Nanobody variants against a DUF1573 domain-containing protein

The target was a DUF1573 domain-containing protein from a Saprospiraceae bacterium, possibly a single domain of it.

Target sequence: MKNRFVLGLFCFIMLSCSTTKKEAEVLPPSPPVPIMTFDKETIDIGDIKRGDTRAIEYIFTNTGNADLEIELVTACKCTSTDWTRGIIAPGERGKLSVVFDSKDQKLGELGKTIDIIANTDPIVVECFFVGNIVR

Starting nanobody, numbered sequentially along the chain: QVQLQESGGGLVQAGGSLRLSCTYSGQTDDILAIGWFRQAPGKERETVATIFFKFGLAQYADAVKGRFTISRDNAKDTVYLEMNSLKPEDTAVYYCASTDLGSFFPKDGNWGQGTQVTVSS

The two are predicted to dock like this:
Amino acid sequence: MKNRFVLGLFCFIMLSCSTTKKEAEVLPPSPPVPIMTFDKETIDIGDIKRGDTRAIEYIFTNTGNADLEIELVTACKCTSTDWTRGIIAPGERGKLSVVFDSKDQKLGELGKTIDIIANTDPIVVECFFVGNIVR
Amino acid sequence: QVQLQESGGGLVQAGGSLRLSCTYSGQTDDILAIGWFRQAPGKERETVATIFFKFGLAQYADAVKGRFTISRDNAKDTVYLEMNSLKPEDTAVYYCASTDLGSFFPKDGNWGQGTQVTVSS
Repeated sequence: MKNRFVLGLFCFIMLSCSTTKKEAEVLPPSPPVPIMTFDKETIDIGDIKRGDTRAIEYIFTNTGNADLEIELVTACKCTSTDWTRGIIAPGERGKLSVVFDSKDQKLGELGKTIDIIANTDPIVVECFFVGNIVR
Repeated sequence: QVQLQESGGGLVQAGGSLRLSCTYSGQTDDILAIGWFRQAPGKERETVATIFFKFGLAQYADAVKGRFTISRDNAKDTVYLEMNSLKPEDTAVYYCASTDLGSFFPKDGNWGQGTQVTVSS
């Protein structure tokens, strides 16, 4: 029904004499992997009076090419954490909320690491806060 | 409280394989992760592998990547460490530990009694 064109010779004449543009080398596709990319990996909470609490938020984007999901977050007992549950598709954002309680902290400078276990490579992703405990 | 019991250790020649088991019981609903650790004579206890219970994600020490596999059989309340391509340097007492906080260094974790693995040249 639609099988009647023989354009082979015509295409041969259409040999574009331009230097054939160099075709970009096609690299193998990357394995699908989510990537947690934070707006700010380290948050400075400034001065906090010992005994006070401070709310801290980390905003991140899945900049990978696969669905991201956080399994758990672990940090010192001086914090409580909550995070975006479920699937975070490529290009979507998530949040990690932290409440720091300074009641048992030494005076002076502090730094805390927050470990996030997710289906990333490596599976441990870190973010941080720093501050200064004052009277 | 969680109770842990290791088994499956033994003597094996270099290049051989062993499968260790860590059976857990008690208040197991609070387990977030189980890790395998080892202690060679005169050395500090070191992390070998960790499995996280919700999604089954696993982390390995560099020295064992590609040779060891950690897994869980939830129906049997057991975590396995499959050890392949064993080397004399893998000789140690192997311990499992759990934590309800998901710690990679479970100083405050619940520990088993240990199982000896000996790899001969």

All structures and binding effects described here were inferred by computation, and none was measured.

The first variant changed the binder's phenylalanine 55 to isoleucine, leucine 57 to serine and aspartate 108 to phenylalanine. Predicted affinity fell sharply from the baseline, the best design so far. In the start, CDR2 residue Phe55 lay against target Glu69 and Glu71 and formed a backbone hydrogen bond to Glu71, while Leu57 covered target Ala118, Asn119 and Ile123. The variant could not be placed reliably, perhaps because smaller side chains left too little nonpolar contact.

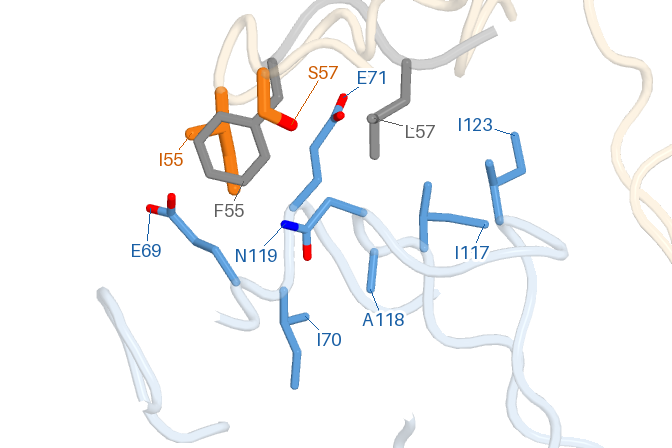
Phenylalanine 55 to isoleucine and leucine 57 to serine near target Glu71 and Ile123, with old side chains gray, new ones orange and target residues blue. Here and below, any dashes link polar atoms that lie close in one sampled model; a bond that most other predictions lack is treated as absent in the text.

Alanine 33 to valine in CDR1 was combined with threonine 99 to leucine and proline 106 to leucine in CDR3. The calculation strongly disfavored this set. None of these positions had held a steady contact and no dependable pose emerged, so the contacts did not explain the loss.

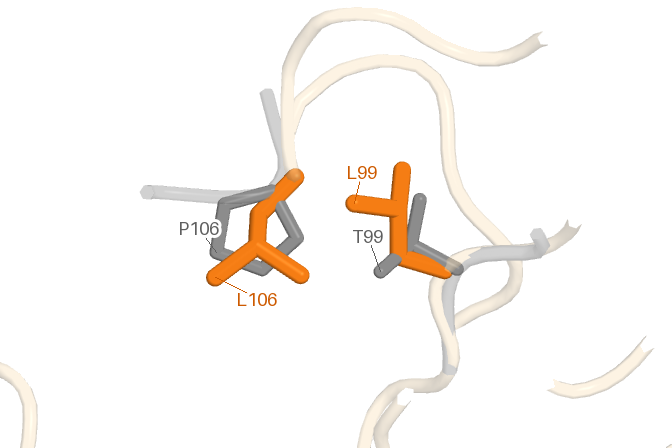
Proline 106 to leucine and threonine 99 to leucine, with no target residue close enough to draw.

With phenylalanine 55 to tyrosine, alanine 58 to serine and leucine 101 to aspartate, the nanobody was predicted to bind much more weakly. Ala58 had only grazed target Ile123, and Leu101 target Thr74. The new pose was uncertain. Every edit added polarity, which may have made these surfaces costlier to bury.

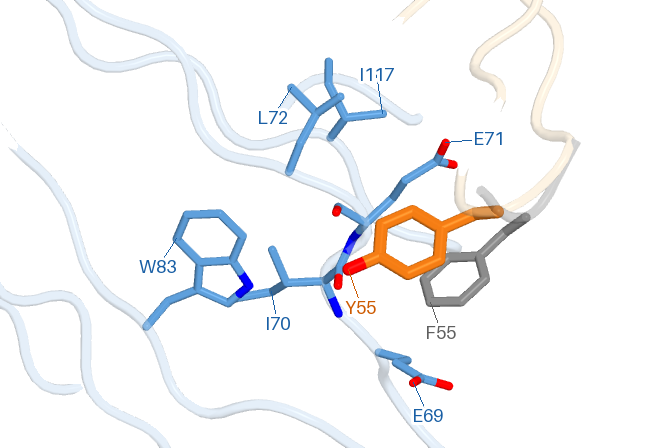
Phenylalanine 55 to tyrosine near target Glu69, Glu71 and Trp83.

Another variant took phenylalanine 53 to asparagine, phenylalanine 55 to arginine and leucine 57 to tyrosine. The predicted effect was strongly negative. Phe53, like Phe55, had made a backbone hydrogen bond to target Glu71. Arginine might seem suited to the nearby glutamates, but this heavily altered CDR2 yielded no credible complex.

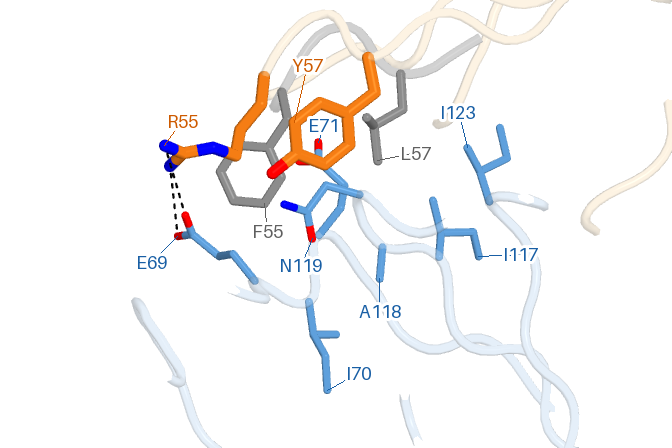
Leucine 57 to tyrosine and phenylalanine 55 to arginine near target Glu69, Glu71 and Ile123.

Phenylalanine 55 to isoleucine and leucine 57 to serine were then tested as a pair. Predicted affinity decreased greatly, and the pose was again unresolved. In the starting background, these edits were enough to unsettle the complex without any change at position 108.

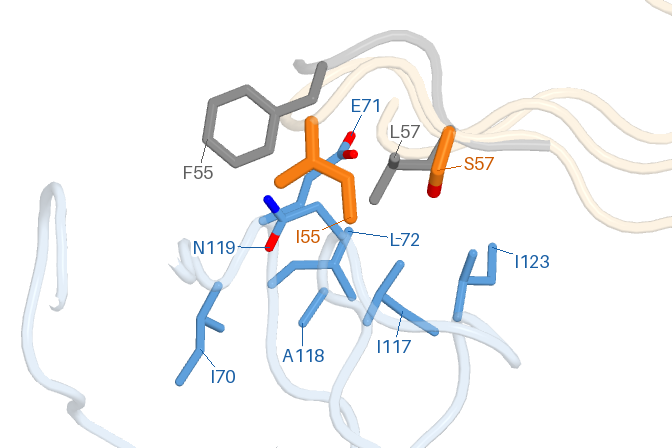
Phenylalanine 55 to isoleucine and leucine 57 to serine near target Glu71, Ala118 and Ile123.

Aspartate 29 to serine and phenylalanine 104 to glycine accompanied phenylalanine 55 to isoleucine and leucine 57 to serine. This variant was heavily disfavored by the calculation and had no reliable placement. Asp29 had made no lasting contact, but glycine removed the ring that had rested on target Ile117, plausibly thinning the interface further.

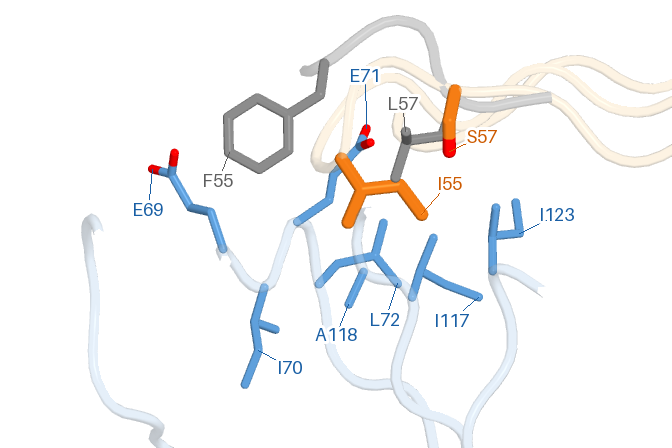
Phenylalanine 55 to isoleucine and leucine 57 to serine near target Glu69, Glu71 and Ile117.

For phenylalanine 55 to histidine, leucine 57 to serine and leucine 101 to tyrosine, predicted affinity fell steeply. No firm pose was found. Histidine kept a ring at position 55, but a more polar one, and serine was probably too short to replace leucine against target Ile123.

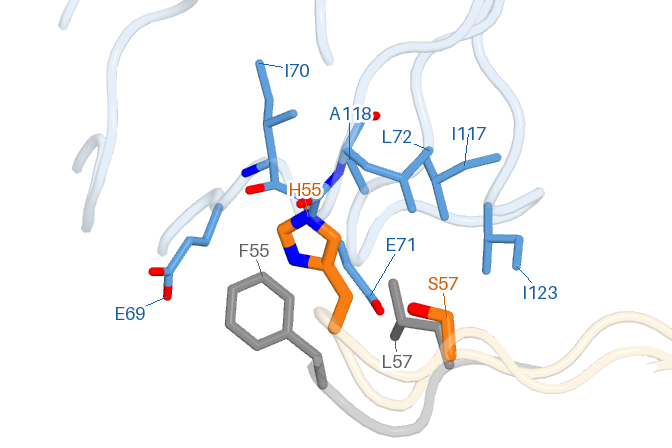
Phenylalanine 55 to histidine and leucine 57 to serine near target Glu71 and Ile123.

The next variant changed phenylalanine 53 to serine, leucine 57 to tyrosine, glutamine 59 to arginine and phenylalanine 104 to isoleucine. It was predicted to bind far more weakly. Leu57 and Gln59 had both leaned on target Ile123, and Phe104 on target Ile117. With the new pose in doubt, no single edit could be blamed.

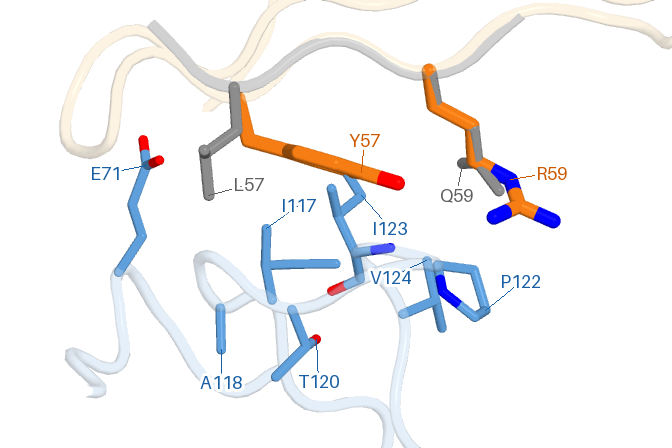
Leucine 57 to tyrosine and glutamine 59 to arginine near target Thr120, Pro122 and Ile123.

Threonine 99 to leucine, proline 106 to leucine and aspartate 108 to phenylalanine were made together in CDR3. Predicted affinity rose sharply, and all three edits entered the baseline. The pose shifted, and Leu106 settled against target Thr74, Asp115 and Ile117, where proline had made no steady contact. Binder Phe104 now met target Cys76 and Lys77, and binder Phe105 formed a backbone-to-backbone hydrogen bond with target Ala75.

A flexible nonpolar side chain at 106 plausibly suited this strand surface, although Leu99 and Phe108, still without steady contacts, may have helped shape the loop. Both leucines had been disfavored alongside Val33 and Asp108, so the gain belonged to the combination.

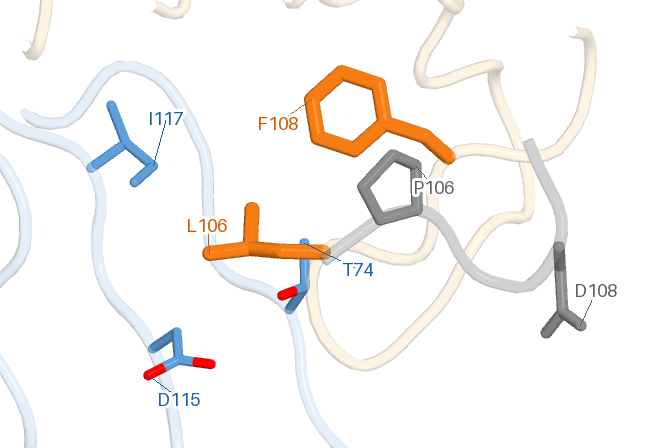
Proline 106 to leucine and aspartate 108 to phenylalanine, with target Thr74, Asp115 and Ile117.

On this baseline, phenylalanine 55 to isoleucine, leucine 57 to serine and phenylalanine 104 to glycine had a large negative predicted effect. In a shifted pose, Ile55 kept the contacts with target Glu69 and Glu71 and added a backbone hydrogen bond to Glu71. However, Ser57 only brushed target Asn119, and Gly104 gave up target Cys76 and Lys77.

Binder Phe52 moved off target Leu72 and onto Ala118 and Asn119. Binder Gln59 traded target Ile123 for a hydrogen bond to the Thr120 backbone, and binder Phe53 lost its bond to target Glu71. Uncovering Ile123 may have been especially costly.

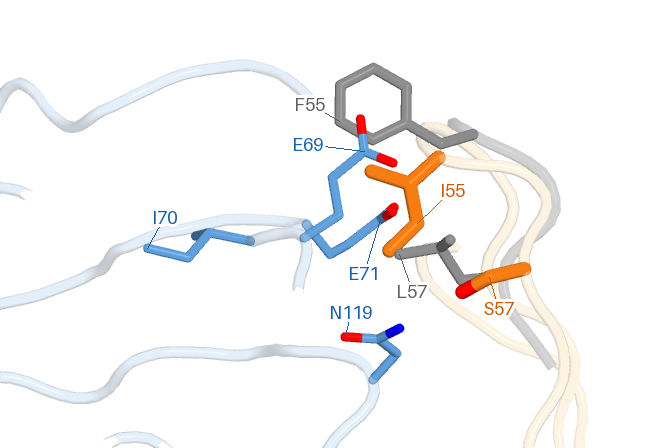
Phenylalanine 55 to isoleucine and leucine 57 to serine near target Glu69, Glu71 and Asn119.

Aspartate 29 to serine, alanine 33 to valine and leucine 57 to serine came next. Predicted affinity decreased markedly, and the model settled on no pose. Of these positions only 57 had been in steady contact, so losing its cover of target Ala118, Asn119 and Ile123 was a possible cause.

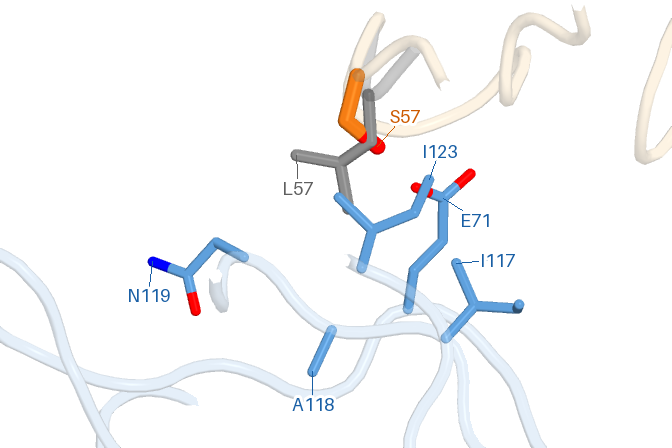
Leucine 57 to serine near target Ala118, Asn119 and Ile123.

Alanine 33 to valine was then joined with phenylalanine 55 to isoleucine, leucine 57 to serine and phenylalanine 104 to glycine. The calculation favored this variant, and all four edits were carried forward. Ile55, Ser57 and Gly104 behaved as they had without valine, but in the shifted pose Val33 reached target Ile123 and binder Leu32 met target Ile117. Binder Phe52 again moved from target Leu72 to Ala118 and Asn119, while Gln59 left target Ile123 and Phe105 lost its bond to target Ala75.

Valine was the only difference from the strongly disfavored triple edit on the same baseline. It probably restored the nonpolar cover that Ile123 had lost. The benefit depended on context, since earlier Val33 variants had fared poorly.

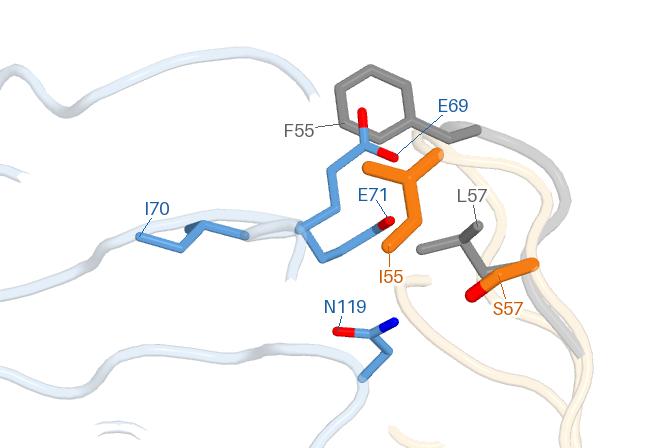
Phenylalanine 55 to isoleucine and leucine 57 to serine, with target Glu69, Ile70, Glu71 and Asn119.

After alanine 58 to threonine in CDR2 and glycine 102 to serine in CDR3, predicted affinity increased. Both edits joined the baseline. Neither position held a steady contact before or after, and binder Lys54 lost its contact with target Leu72. The contacts left the gain unexplained, though the loops may have been steadied.

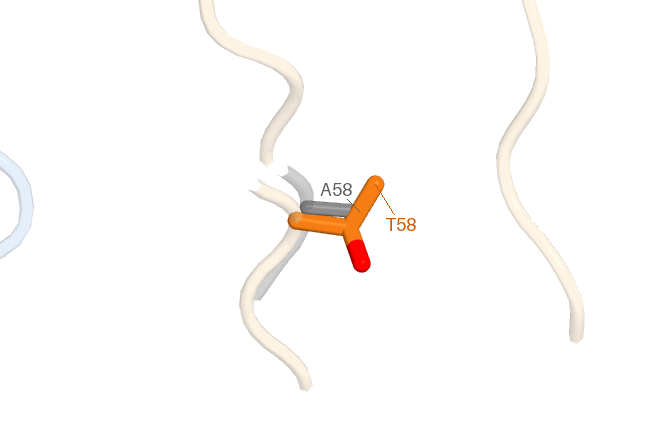
Alanine 58 to threonine, with no target residue near enough to draw.

Leucine 32 to tyrosine and valine 33 to phenylalanine put aromatic rings into CDR1. Predicted affinity fell a long way. Tyr32 kept target Leu72 but exchanged Ile117 for Glu71. Phe33 still touched target Ile123, whereas binder Leu99 and Phe108, which by now also rested there, lost it. The larger rings seem to have crowded a closely fitted hydrophobic cluster.

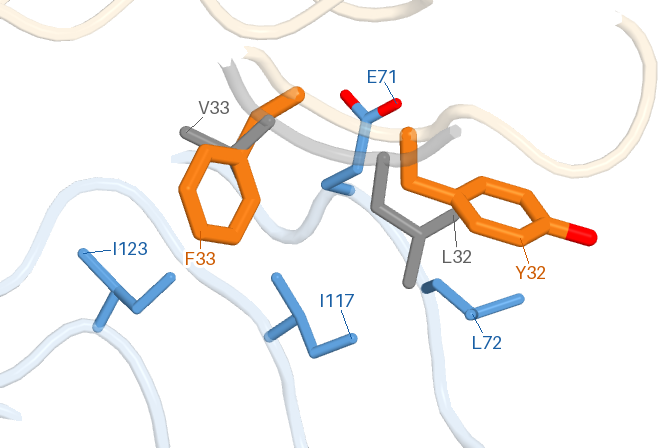
Leucine 32 to tyrosine and valine 33 to phenylalanine near target Leu72, Ile117 and Ile123.

Changing leucine 106 to tyrosine and phenylalanine 108 to tyrosine gave a nanobody predicted to bind much more weakly. Tyr108 stayed on target Ile123, but Tyr106 left target Thr74, Asp115 and Ile117 for Val124. The long, rigid ring probably did not fit where leucine had, although a cost from the new hydroxyl at 108 could not be excluded.

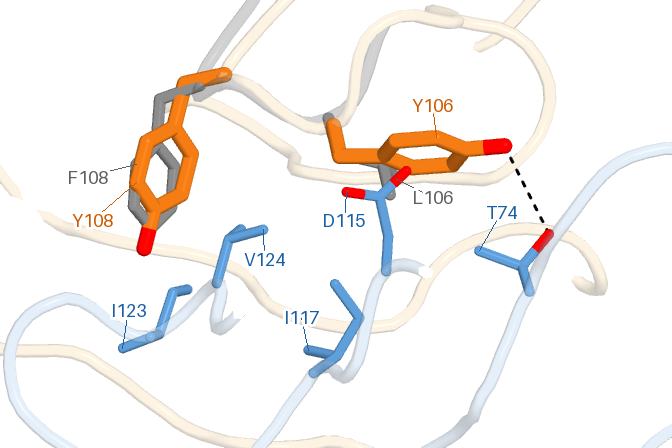
Leucine 106 to tyrosine and phenylalanine 108 to tyrosine near target Ile117, Ile123 and Val124.

Isoleucine 55 to tyrosine with aspartate 100 to asparagine was strongly disfavored by the calculation. Ile55 had sat against target Glu69 and Glu71, while Asp100 had no stable contact. As in the earlier Tyr55 variant, no trustworthy pose appeared, hinting that the hydroxyl-bearing ring suited this site poorly, though it was never tested alone.

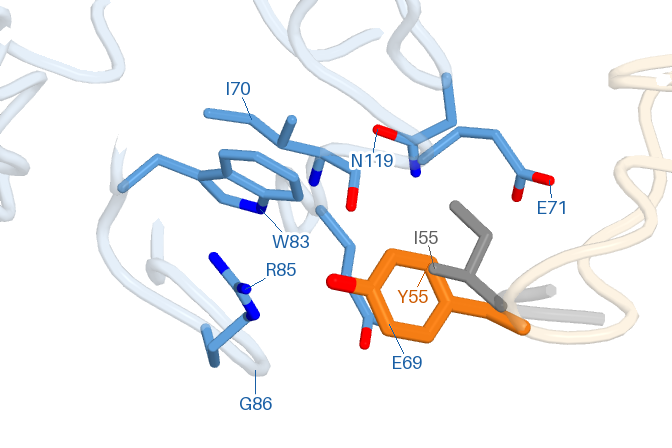
Isoleucine 55 to tyrosine near target Glu69, Glu71 and Trp83.

A further variant combined phenylalanine 52 to aspartate, isoleucine 55 to valine, leucine 106 to phenylalanine and phenylalanine 108 to tyrosine. The predicted effect was large and negative, with no convincing pose. Phe52 had spanned target Glu71, Ile117, Ala118, Asn119 and Ile123. Aspartate would bring a negative charge to that partly hydrophobic patch beside a glutamate, a plausible penalty, but the other edits also altered contact residues.

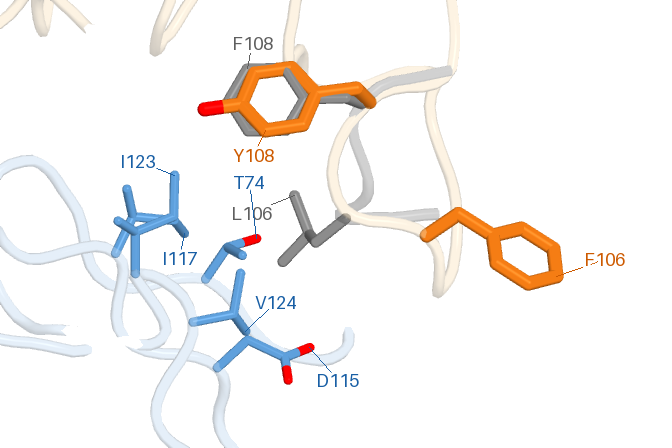
Leucine 106 to phenylalanine and phenylalanine 108 to tyrosine near target Thr74, Ile117 and Ile123.

The best design overall was the baseline completed by Thr58 and Ser102, which also carried Val33, Ile55, Ser57, Leu99, Gly104, Leu106 and Phe108. It was predicted to bind far more tightly than the start, with a confidently modelled interface.

Final sequence: QVQLQESGGGLVQAGGSLRLSCTYSGQTDDILVIGWFRQAPGKERETVATIFFKIGSTQYADAVKGRFTISRDNAKDTVYLEMNSLKPEDTAVYYCASLDLSSGFLKFGNWGQGTQVTVSS

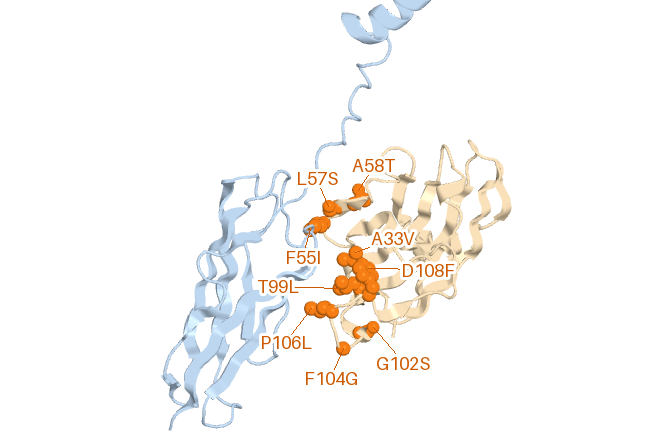
The final complex, with the target pale blue, the binder pale orange and side chains that differ from the start as orange spheres.

Taken together, the predictions favored closely fitted nonpolar cover of the target's strand residue Ile117 and loop residue Ile123. Binder Phe52 bridged them with an aromatic ring. Leucines at binder positions 32 and 106 flanked Ile117, with Leu32 also reaching target Leu72 and Leu106 target Thr74 and Asp115. The compact Val33 shared Ile123 with binder Leu99 and Phe108. Polar anchoring came from backbone hydrogen bonds between binder Lys54 and Ile55 and target Glu71, and from binder Gln59 bonding to the backbone of target Asn119 and Thr120.

The predictions disfavored variants with aromatic rings at binder positions 32, 33 or 106, tyrosine at 108, aspartate at 52, or polar side chains at 55, although these always came with other edits. Shrinking Leu57 was favored only in a combination where Val33 took over the contact with target Ile123.